# Side-chain replacements in a minibinder for a Natrinema cupin protein

The target is a cupin domain-containing protein from Natrinema.

Target sequence: MAPEHDGLAAEHFQLSGGTDLTPLLEGLHEDACQCPHWGYVIAGEITVQYSDGSREVDEAGDLLYWPPGHTLWVDDDAEFVLFSPHEDHTAVFDHVAAKTDE

Starting binder sequence: SPYRKISVEEFKKMVNFDLKITTEEDMMEELKEILKKIKEKTSSKEEIFSEFFMYFVAILDNLKENTGEEIDIKEELEEASEILSEVLSNS

Computed backbone of the complex, before any changes:
């Protein structure tokens, strides 16, 4: 976890196919991640659902920006990195961790 | 501006990317120069983060292509974000 108060958080994710973050985001505003992310997809595909109902598929080689109000899942294994404001990231990460412990 | 989905290759074409990066040291030095140029164009934090991140990925891709080696993306991203934080702190 990146420590800086006004700094940036960087995360490297490897998600197994069938992973859906949606239930882990329940309880946040709109039951969605409110942290903006800049990202890069290394391998696989990510399906992103936005709170306005729109949906996209991001695939290997894509540079992306996810505004607040999103969730995601992967049908097959995917690898990606996210770059985020540290404070916003920490809030979402702590929420997800608490949900995982339920 | 909605979130943009652009491939690394499309980004490289858009900015006329012509760098040949062969070491991590050269990559970090180039990122520092790029950040200075971005800050000359805009004061928007989101625009700076966006453009810097796109260049970071393009340069990392270039380094991987030129060396043929696997690179620890998380370690490199953490180092790059230190550069971004340090330069943004200096007015």
């Amino acid at each position: 976890m990146a420590p800086e108060h006004d700094g940036l958080a960087a995360e490297h994710f490897q998600l197994s196919g069938g992973t859906d973050l949606t239930p882990l985001l329940e309880g946040l505003h709109e039951d969605a991640c409110q942290c903006p992310h800049w990202g890069y997809v290394i391998a696989g595909e990510i399906t992103v659902q936005y709170s306005d109902g729109s949906r996209e598929v991001d695939e290997a080689g894509d540079l992306l920006y996810w505004p607040p109000g999103h969730t995601l899942w992967v049908d097959d294994d995917a690898e990606f990195v996210l770059f985020s404001p540290h404070e916003d990231h920490t809030a979402v990460f702590d929420h997800v961790a608490a949900k995982t412990d339920e | 501006s909605p979130y943009r989905k652009i491939s690394v290759e499309e980004f490289k074409k858009m900015v006329n990317f012509d760098l040949k990066i062969t070491t991590e040291e050269d990559m970090m030095e180039e990122l520092k120069e790029i950040l200075k140029k971005i800050k000359e164009k805009t004061s928007s934090k989101e625009e700076i983060f966006s453009e810097f991140f796109m260049y970071f990925v393009a340069i990392l891709d270039n380094l991987k292509e030129n060396t043929g080696e696997e690179i620890d993306i998380k370690e490199e991203l953490e180092e790059a974000s230190e550069i971004l934080s340090e330069v943004l702190s200096n007015s």

All structures and binding outcomes here are computed predictions, and none has been measured in an experiment.

1. The first variant applies K45->E + L77->H to the starting binder, which serves as the template, the best design so far. K45, in helix 3, has no lasting contact with the target, while L77, in helix 4, rests against target A10 and F83. Predicted binding is greatly reduced, and the template stays. H77 meets the same residues, but binder K5 loses its salt bridge to target D58. A polar ring may suit this nonpolar patch poorly, although the charge reversal at 45 could also contribute.

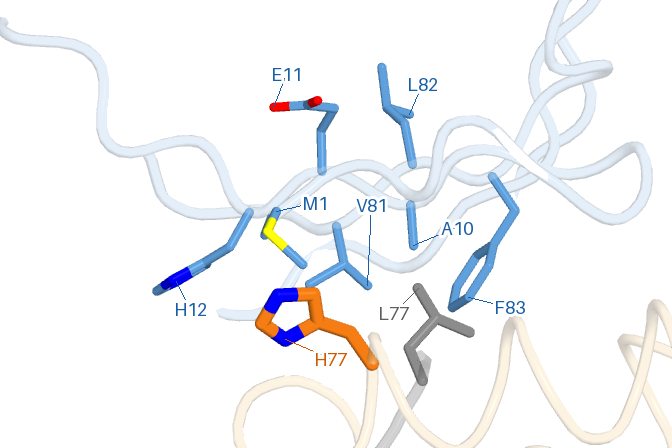
L77->H near target A10 and F83, with the old side chain gray, the new one orange and target residues blue. The close-ups each come from a single predicted structure, whose polar contacts are dashed; the description keeps to bonds found in a majority of the models.

2. V8->L alters a helix 1 residue that touches target Y40 and L63 and forms a backbone hydrogen bond with target G61. Predicted binding is improved, and this variant becomes the template. Leucine keeps the hydrogen bond and the Y40 contact, though not the one with L63. Its longer side chain may fit better against the tyrosine ring, but the contacts alone do not explain the gain.

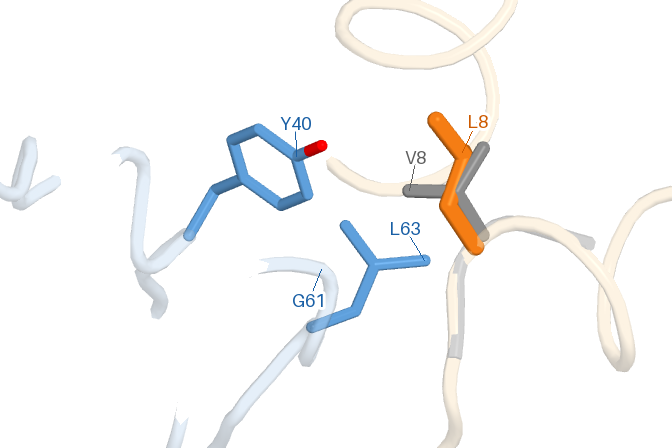
V8->L beside target Y40, G61 and L63.

3. F11->H + F53->H replaces two phenylalanines. F11, in helix 1, leans on target L63, and F53, in helix 3, lies across target W38, G39, Y40, L63 and F83. The variant underperforms severely in silico and is dropped. It cannot be placed reliably on the target, so its contacts are unknown. Histidine is smaller and more polar than phenylalanine, and probably covers this hydrophobic surface poorly. F53 has the broader footprint, but the two effects cannot be separated.

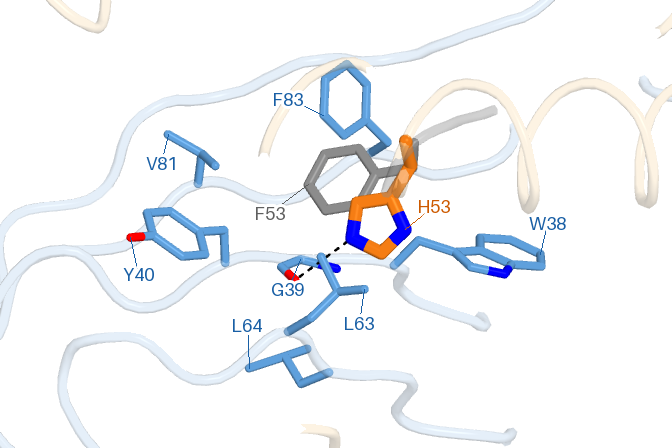
F53->H among target W38, G39, Y40, L63 and F83.

4. In S7->P + F49->I, the strand residue S7 only grazes target G61, D62 and L63, while F49, in helix 3, contacts target L8 and W38. The result is a better predicted binder, and both replacements enter the template. P7 remains peripheral, I49 keeps W38 but loses target L8, and binder L8 now reaches target L63. Proline may stiffen the approach to helix 1, or the smaller isoleucine may let helix 3 settle more comfortably.

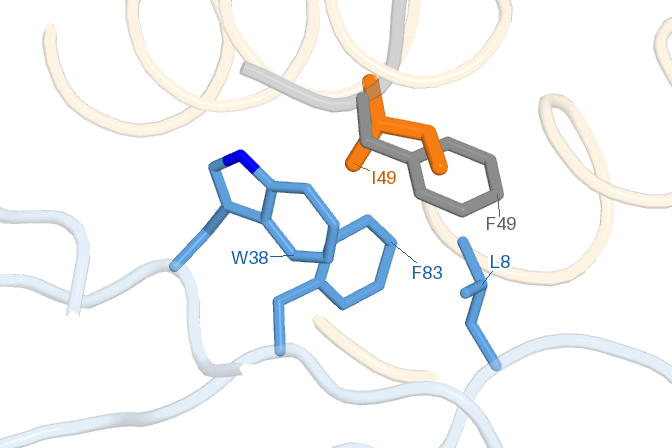
F49->I with target L8, W38 and F83.

5. Next comes K5->R + L77->R. From the binder's strand, K5 forms salt bridges with target D58 and D62, hydrogen-bonds to the backbone of target V57 and touches L64; L77 lies against target A10 and F83. The pair is computed to be highly unfavorable and is discarded. R5 keeps the D62 bridge but loses the D58 bridge and the backbone bond, while R77 extends its contacts to target E11 and H12. Arginine may fit the lysine site badly despite its matching charge, and a charge at 77 may be costly beside nonpolar residues.

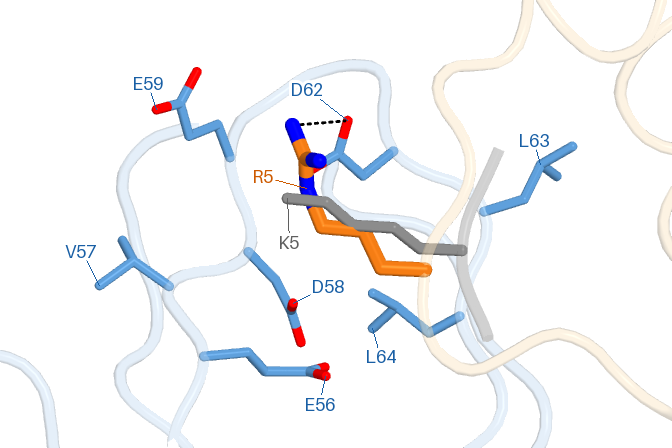
K5->R near target V57, D58, D62 and L64.

6. K74->Q + S81->Y changes two helix 4 residues: K74 forms a salt bridge with target E11, and S81 touches target F83. Predicted binding is reduced, so neither is kept. Q74 hydrogen-bonds to the target backbone at A10 and H12, while Y81 does so at H5 and L8 and lies against G7 and L8. These new bonds may not repay the lost charge pair, or tyrosine may be too bulky here.

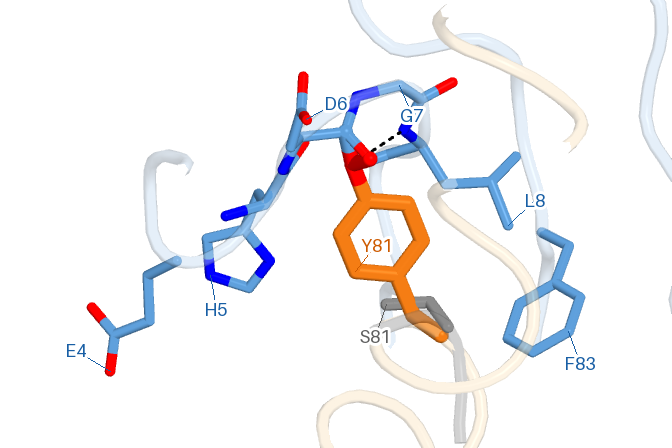
S81->Y with target H5, G7, L8 and F83.

7. E46->D + L84->W involves E46, which just brushes target W38 from helix 3, and L84, which meets target L8 from helix 4. This variant outperforms the template in silico and takes its place. D46 sits against W38, and W84 covers target G7 and L8 while hydrogen-bonding to the backbone of target D6. Binder I49 also gains target L8 and P85. Tryptophan plausibly suits this loop edge because it offers both a broad ring and a hydrogen-bond donor, though the gain belongs to the pair.

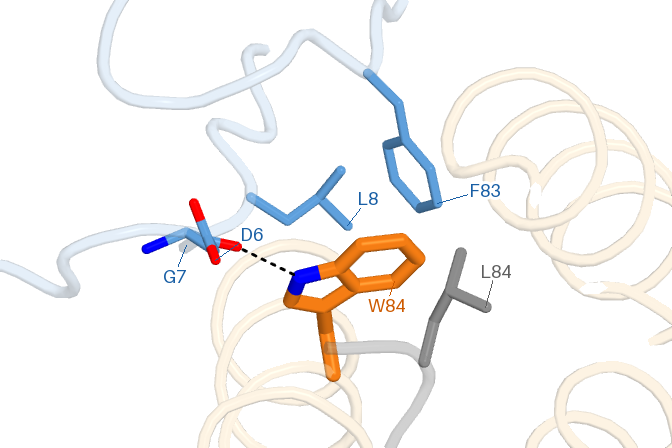
L84->W alongside target D6, G7 and L8.

8. F11->P + F56->L replaces F11, which contacts target L63, and F56, which reaches target F83 from helix 3. The change is predicted to destabilize the complex strongly and is not adopted. P11 hardly reaches L63, L56 has no persistent target contact, and binder K5 loses its bridge to target D58. Both replacements remove aromatic surface, and proline, lacking a backbone NH, may also distort helix 1.

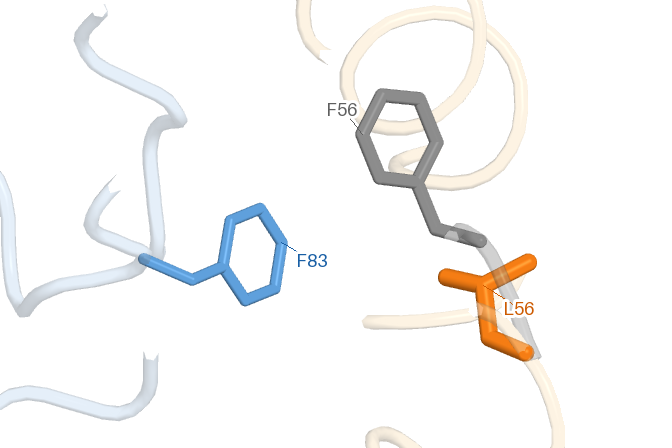
F56->L and target F83.

9. S81->I acts on a serine that, in the current template, hydrogen-bonds to the backbone of target L8. Predicted binding is essentially unchanged, and serine stays. I81 gives up that bond and touches target A10 instead. Either the new nonpolar contact offsets the loss, or neither interaction matters much.

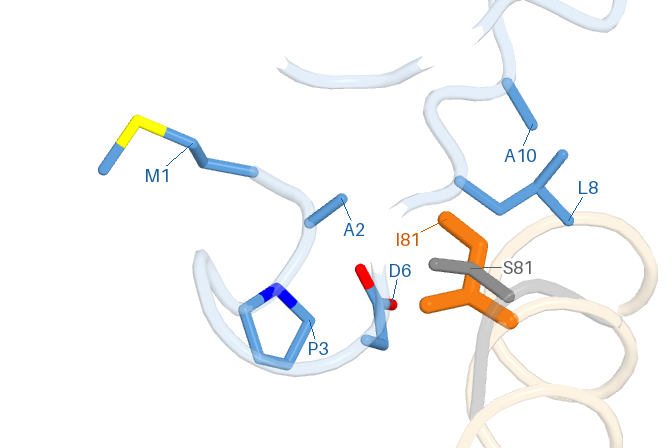
S81->I near target L8 and A10.

10. V57->I adds one carbon to a helix 3 residue nestled against target Y40 and L63. The variant performs about as well as the template in silico and is not carried forward. I57 has the same partners, which suggests that either branched hydrophobic side chain serves this patch.

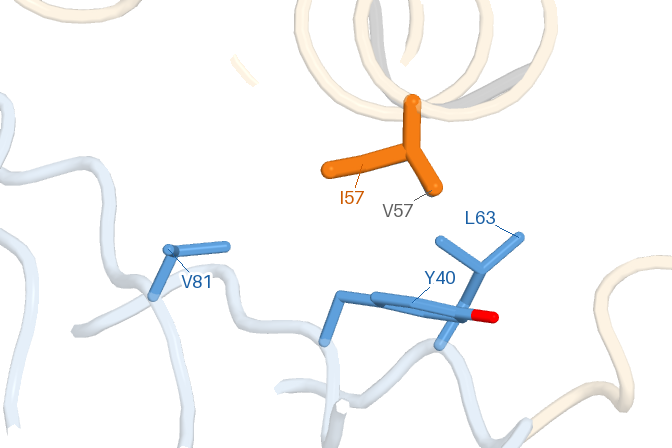
V57->I with target Y40 and L63.

11. P2->L + S89->A changes loops at both ends of the binder. P2 skims target P67, and S89 hydrogen-bonds to the backbone of target D6. The pair is computed to be neutral, leaving the template as it is. L2 makes only a glancing contact with target W38, and A89 has no regular partner. The S89 bond therefore seems dispensable, as is plausible for a mobile chain end.

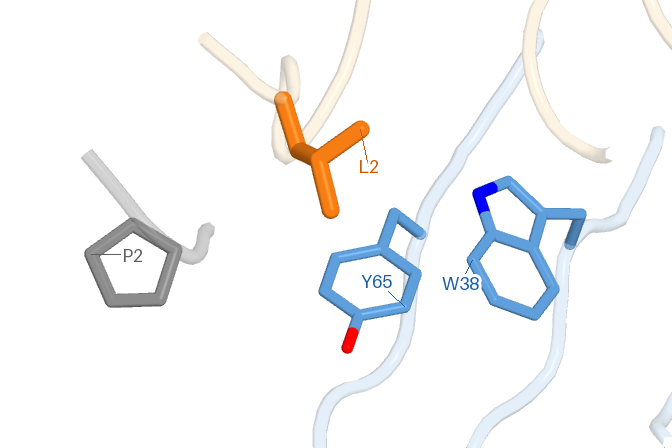
P2->L near target W38 and Y65, with the old binder laid onto the new pose.

12. F52->Y adds a hydroxyl to a helix 3 ring that lies against target L8 and F83. Predicted binding stays about level, and F52 is retained. Y52 holds the same contacts, so the ring probably does the work while the hydroxyl is simply accommodated.

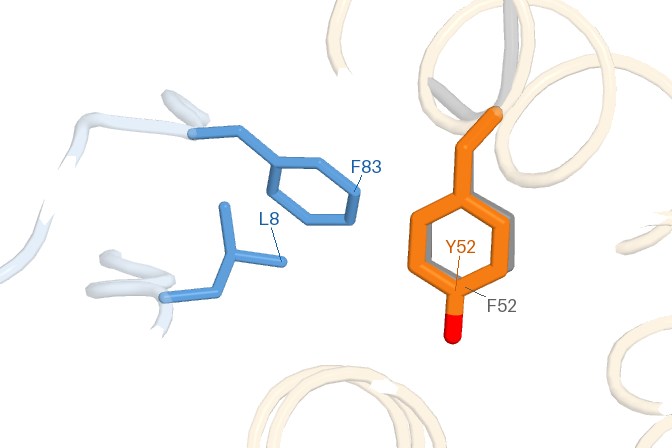
F52->Y beside target L8 and F83.

13. I49->Y + I73->Q replaces two isoleucines. I49 now sits among target L8, W38, F83 and P85, while I73, in helix 4, touches target H12. This is a much poorer predicted binder and is set aside. Y49 keeps L8 and W38 but loses F83 and P85, binder F52 loses target L8 and F83, and Q73 only skirts target I42 and E79. Tyrosine may crowd the hydrophobic cluster and displace its neighbor, although the polar Q73 may share the cost.

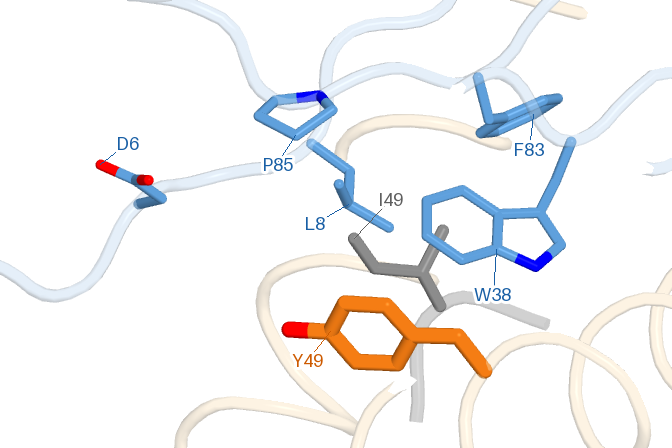
I49->Y among target L8, W38, F83 and P85.

14. In K45->Y + S85->P, K45 lightly touches target D6, and S85, in helix 4, makes no sustained target contact. The variant underperforms in silico, and the template stands. Y45 only brushes target G7, L8 and P85, and binder P85 still has no partner. Nearby, binder I49 loses target F83 and P85, and F52 loses target L8. The effect may be indirect, with proline disturbing the helix next to W84 or tyrosine shifting helix 3.

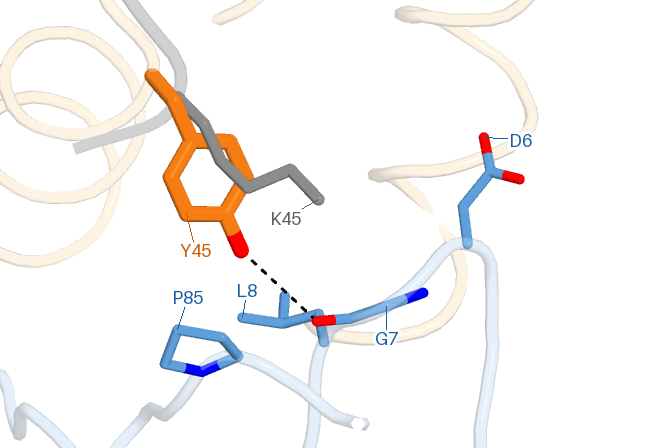
K45->Y near target D6, G7, L8 and P85.

15. R4->K + L77->A alters R4, a loop residue whose backbone hydrogen-bonds with target Y65, and L77, which now contacts target A10, E11, H12 and V81. Predicted binding shows no clear change, and neither replacement is taken up. K4 loses the backbone bond, and A77 makes only faint contact with target A10, V81 and F83. Binder I73 gains target I42 and V81, and K74 gains H12, so neighbors may compensate for the missing leucine.

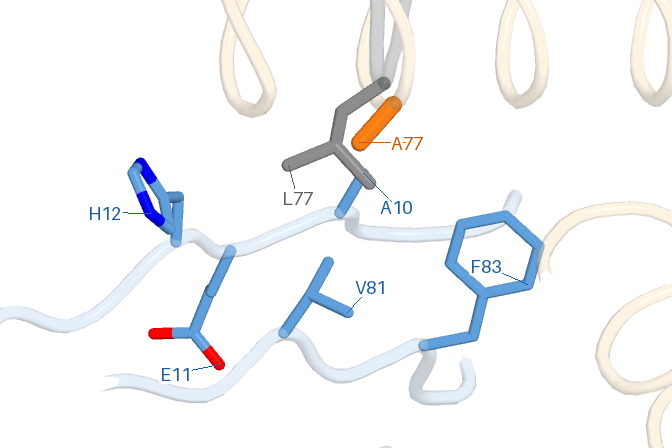
L77->A with target A10, E11, H12, V81 and F83.

16. I73->V shortens the side chain that meets target H12. The replacement is computed to be neither favorable nor unfavorable, so I73 remains. V73 still reaches H12, suggesting that isoleucine's extra carbon adds little.

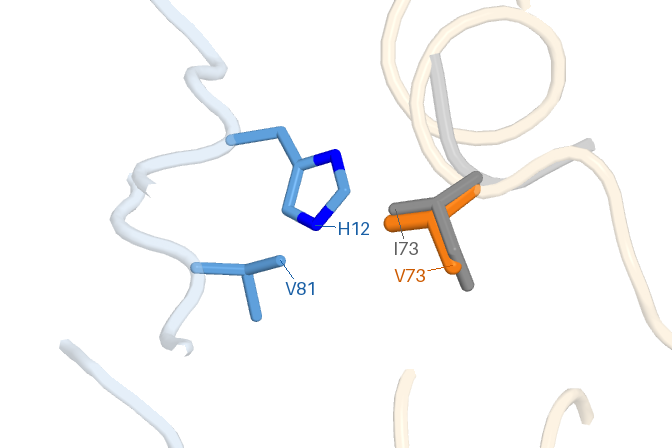
I73->V near target H12 and V81.

17. V57->T + L77->N changes V57, against target Y40 and L63, and L77, against target A10, E11, H12 and V81. Predicted binding is sharply reduced, and the variant is dropped. No dependable placement on the target emerges. Both replacements keep roughly the old shape but add polar groups, which are costly to bury without hydrogen-bond partners. Since I57 and A77 are tolerated in other variants, polarity is a likelier cause than size, at either position or both.

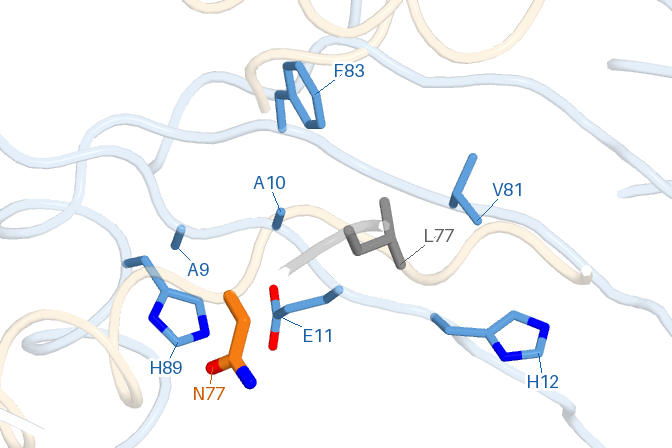
L77->N near target A10, E11, H12 and V81, with the variant laid onto the earlier design's pose.

18. L77->A + S81->A trims both the leucine that meets target A10, E11, H12 and V81 and the serine bonded to the backbone of target L8. The variant is a comparable predicted binder, and the template is kept. A77 again makes little contact, A81 rests against target L8, and binder I73 and K74 gain the same partners as in variant 15. This stretch of helix 4 appears able to do without both the leucine's bulk and the serine's hydroxyl.

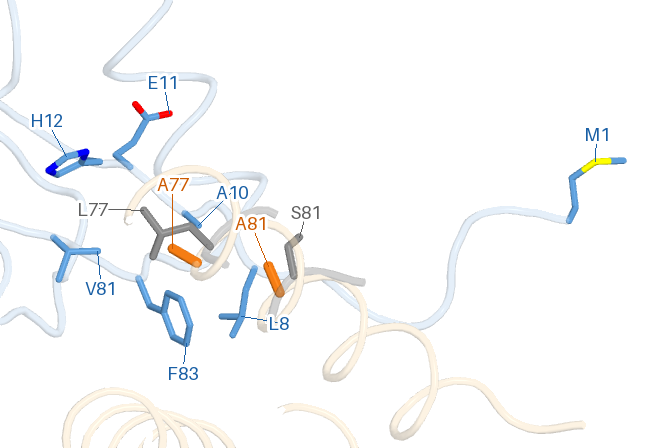
L77->A + S81->A with target L8, A10, V81 and F83.

19. I6->M changes a strand residue whose backbone hydrogen-bonds with target L63. Predicted binding is about the same, and I6 stays. M6 preserves the bond, as expected for an interaction made by the main chain.

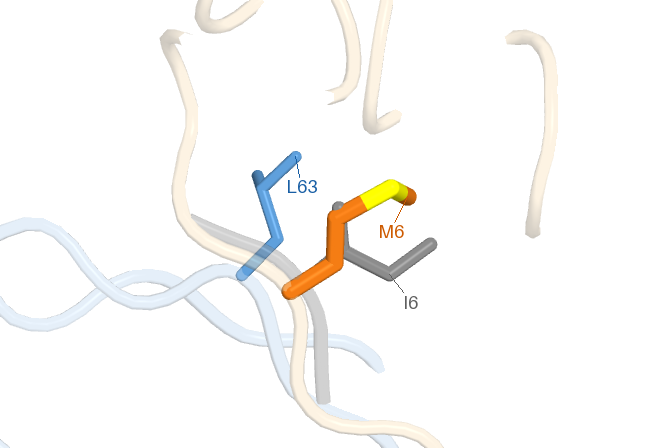
I6->M beside target L63.

The best design is variant 7, which carries S7->P + V8->L + E46->D + F49->I + L84->W. It is a far better predicted binder than the starting design, and its interface is modelled with confidence.

Final binder sequence: SPYRKIPLEEFKKMVNFDLKITTEEDMMEELKEILKKIKEKTSSKDEIISEFFMYFVAILDNLKENTGEEIDIKEELEEASEIWSEVLSNS

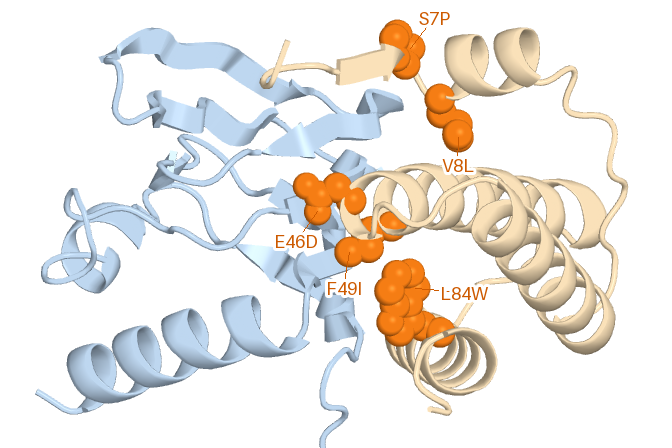
The whole final complex, with the target pale blue, the binder pale orange and side chains that differ from the start as orange spheres.

The predictions favor a hydrophobic binder face over target L8, W38, Y40, L63 and F83. Binder F53 lies at its center, with aromatic F11, F52 and F56 and nonpolar I49, M54 and V57 around it. Leucine is preferred to valine at binder position 8, the only gain traced to a single replacement. Tyrosine at 52 and isoleucine at 57 are acceptable alternatives.

At one edge, the predictions favor keeping the binder's backbone pairing with target G61, L63 and Y65, along with K5 facing target D58 and D62. At the other, they favor W84 against target D6, G7 and L8. W84 arrives together with D46, and I49 with P7, so these are best kept as pairs. Position 77 accepts leucine or alanine, 73 isoleucine or valine, and 81 serine, alanine or isoleucine.

The predictions disfavor variants with polar or charged replacements at 53, 57, 73 or 77, loss of phenylalanine at 11 or 56, tyrosine at 49 or 81, arginine at 5, loss of lysine at 45 or 74, or proline within helices 1 and 4. Each of these warnings rests on paired replacements, so it marks a risk without fixing the cost on one residue.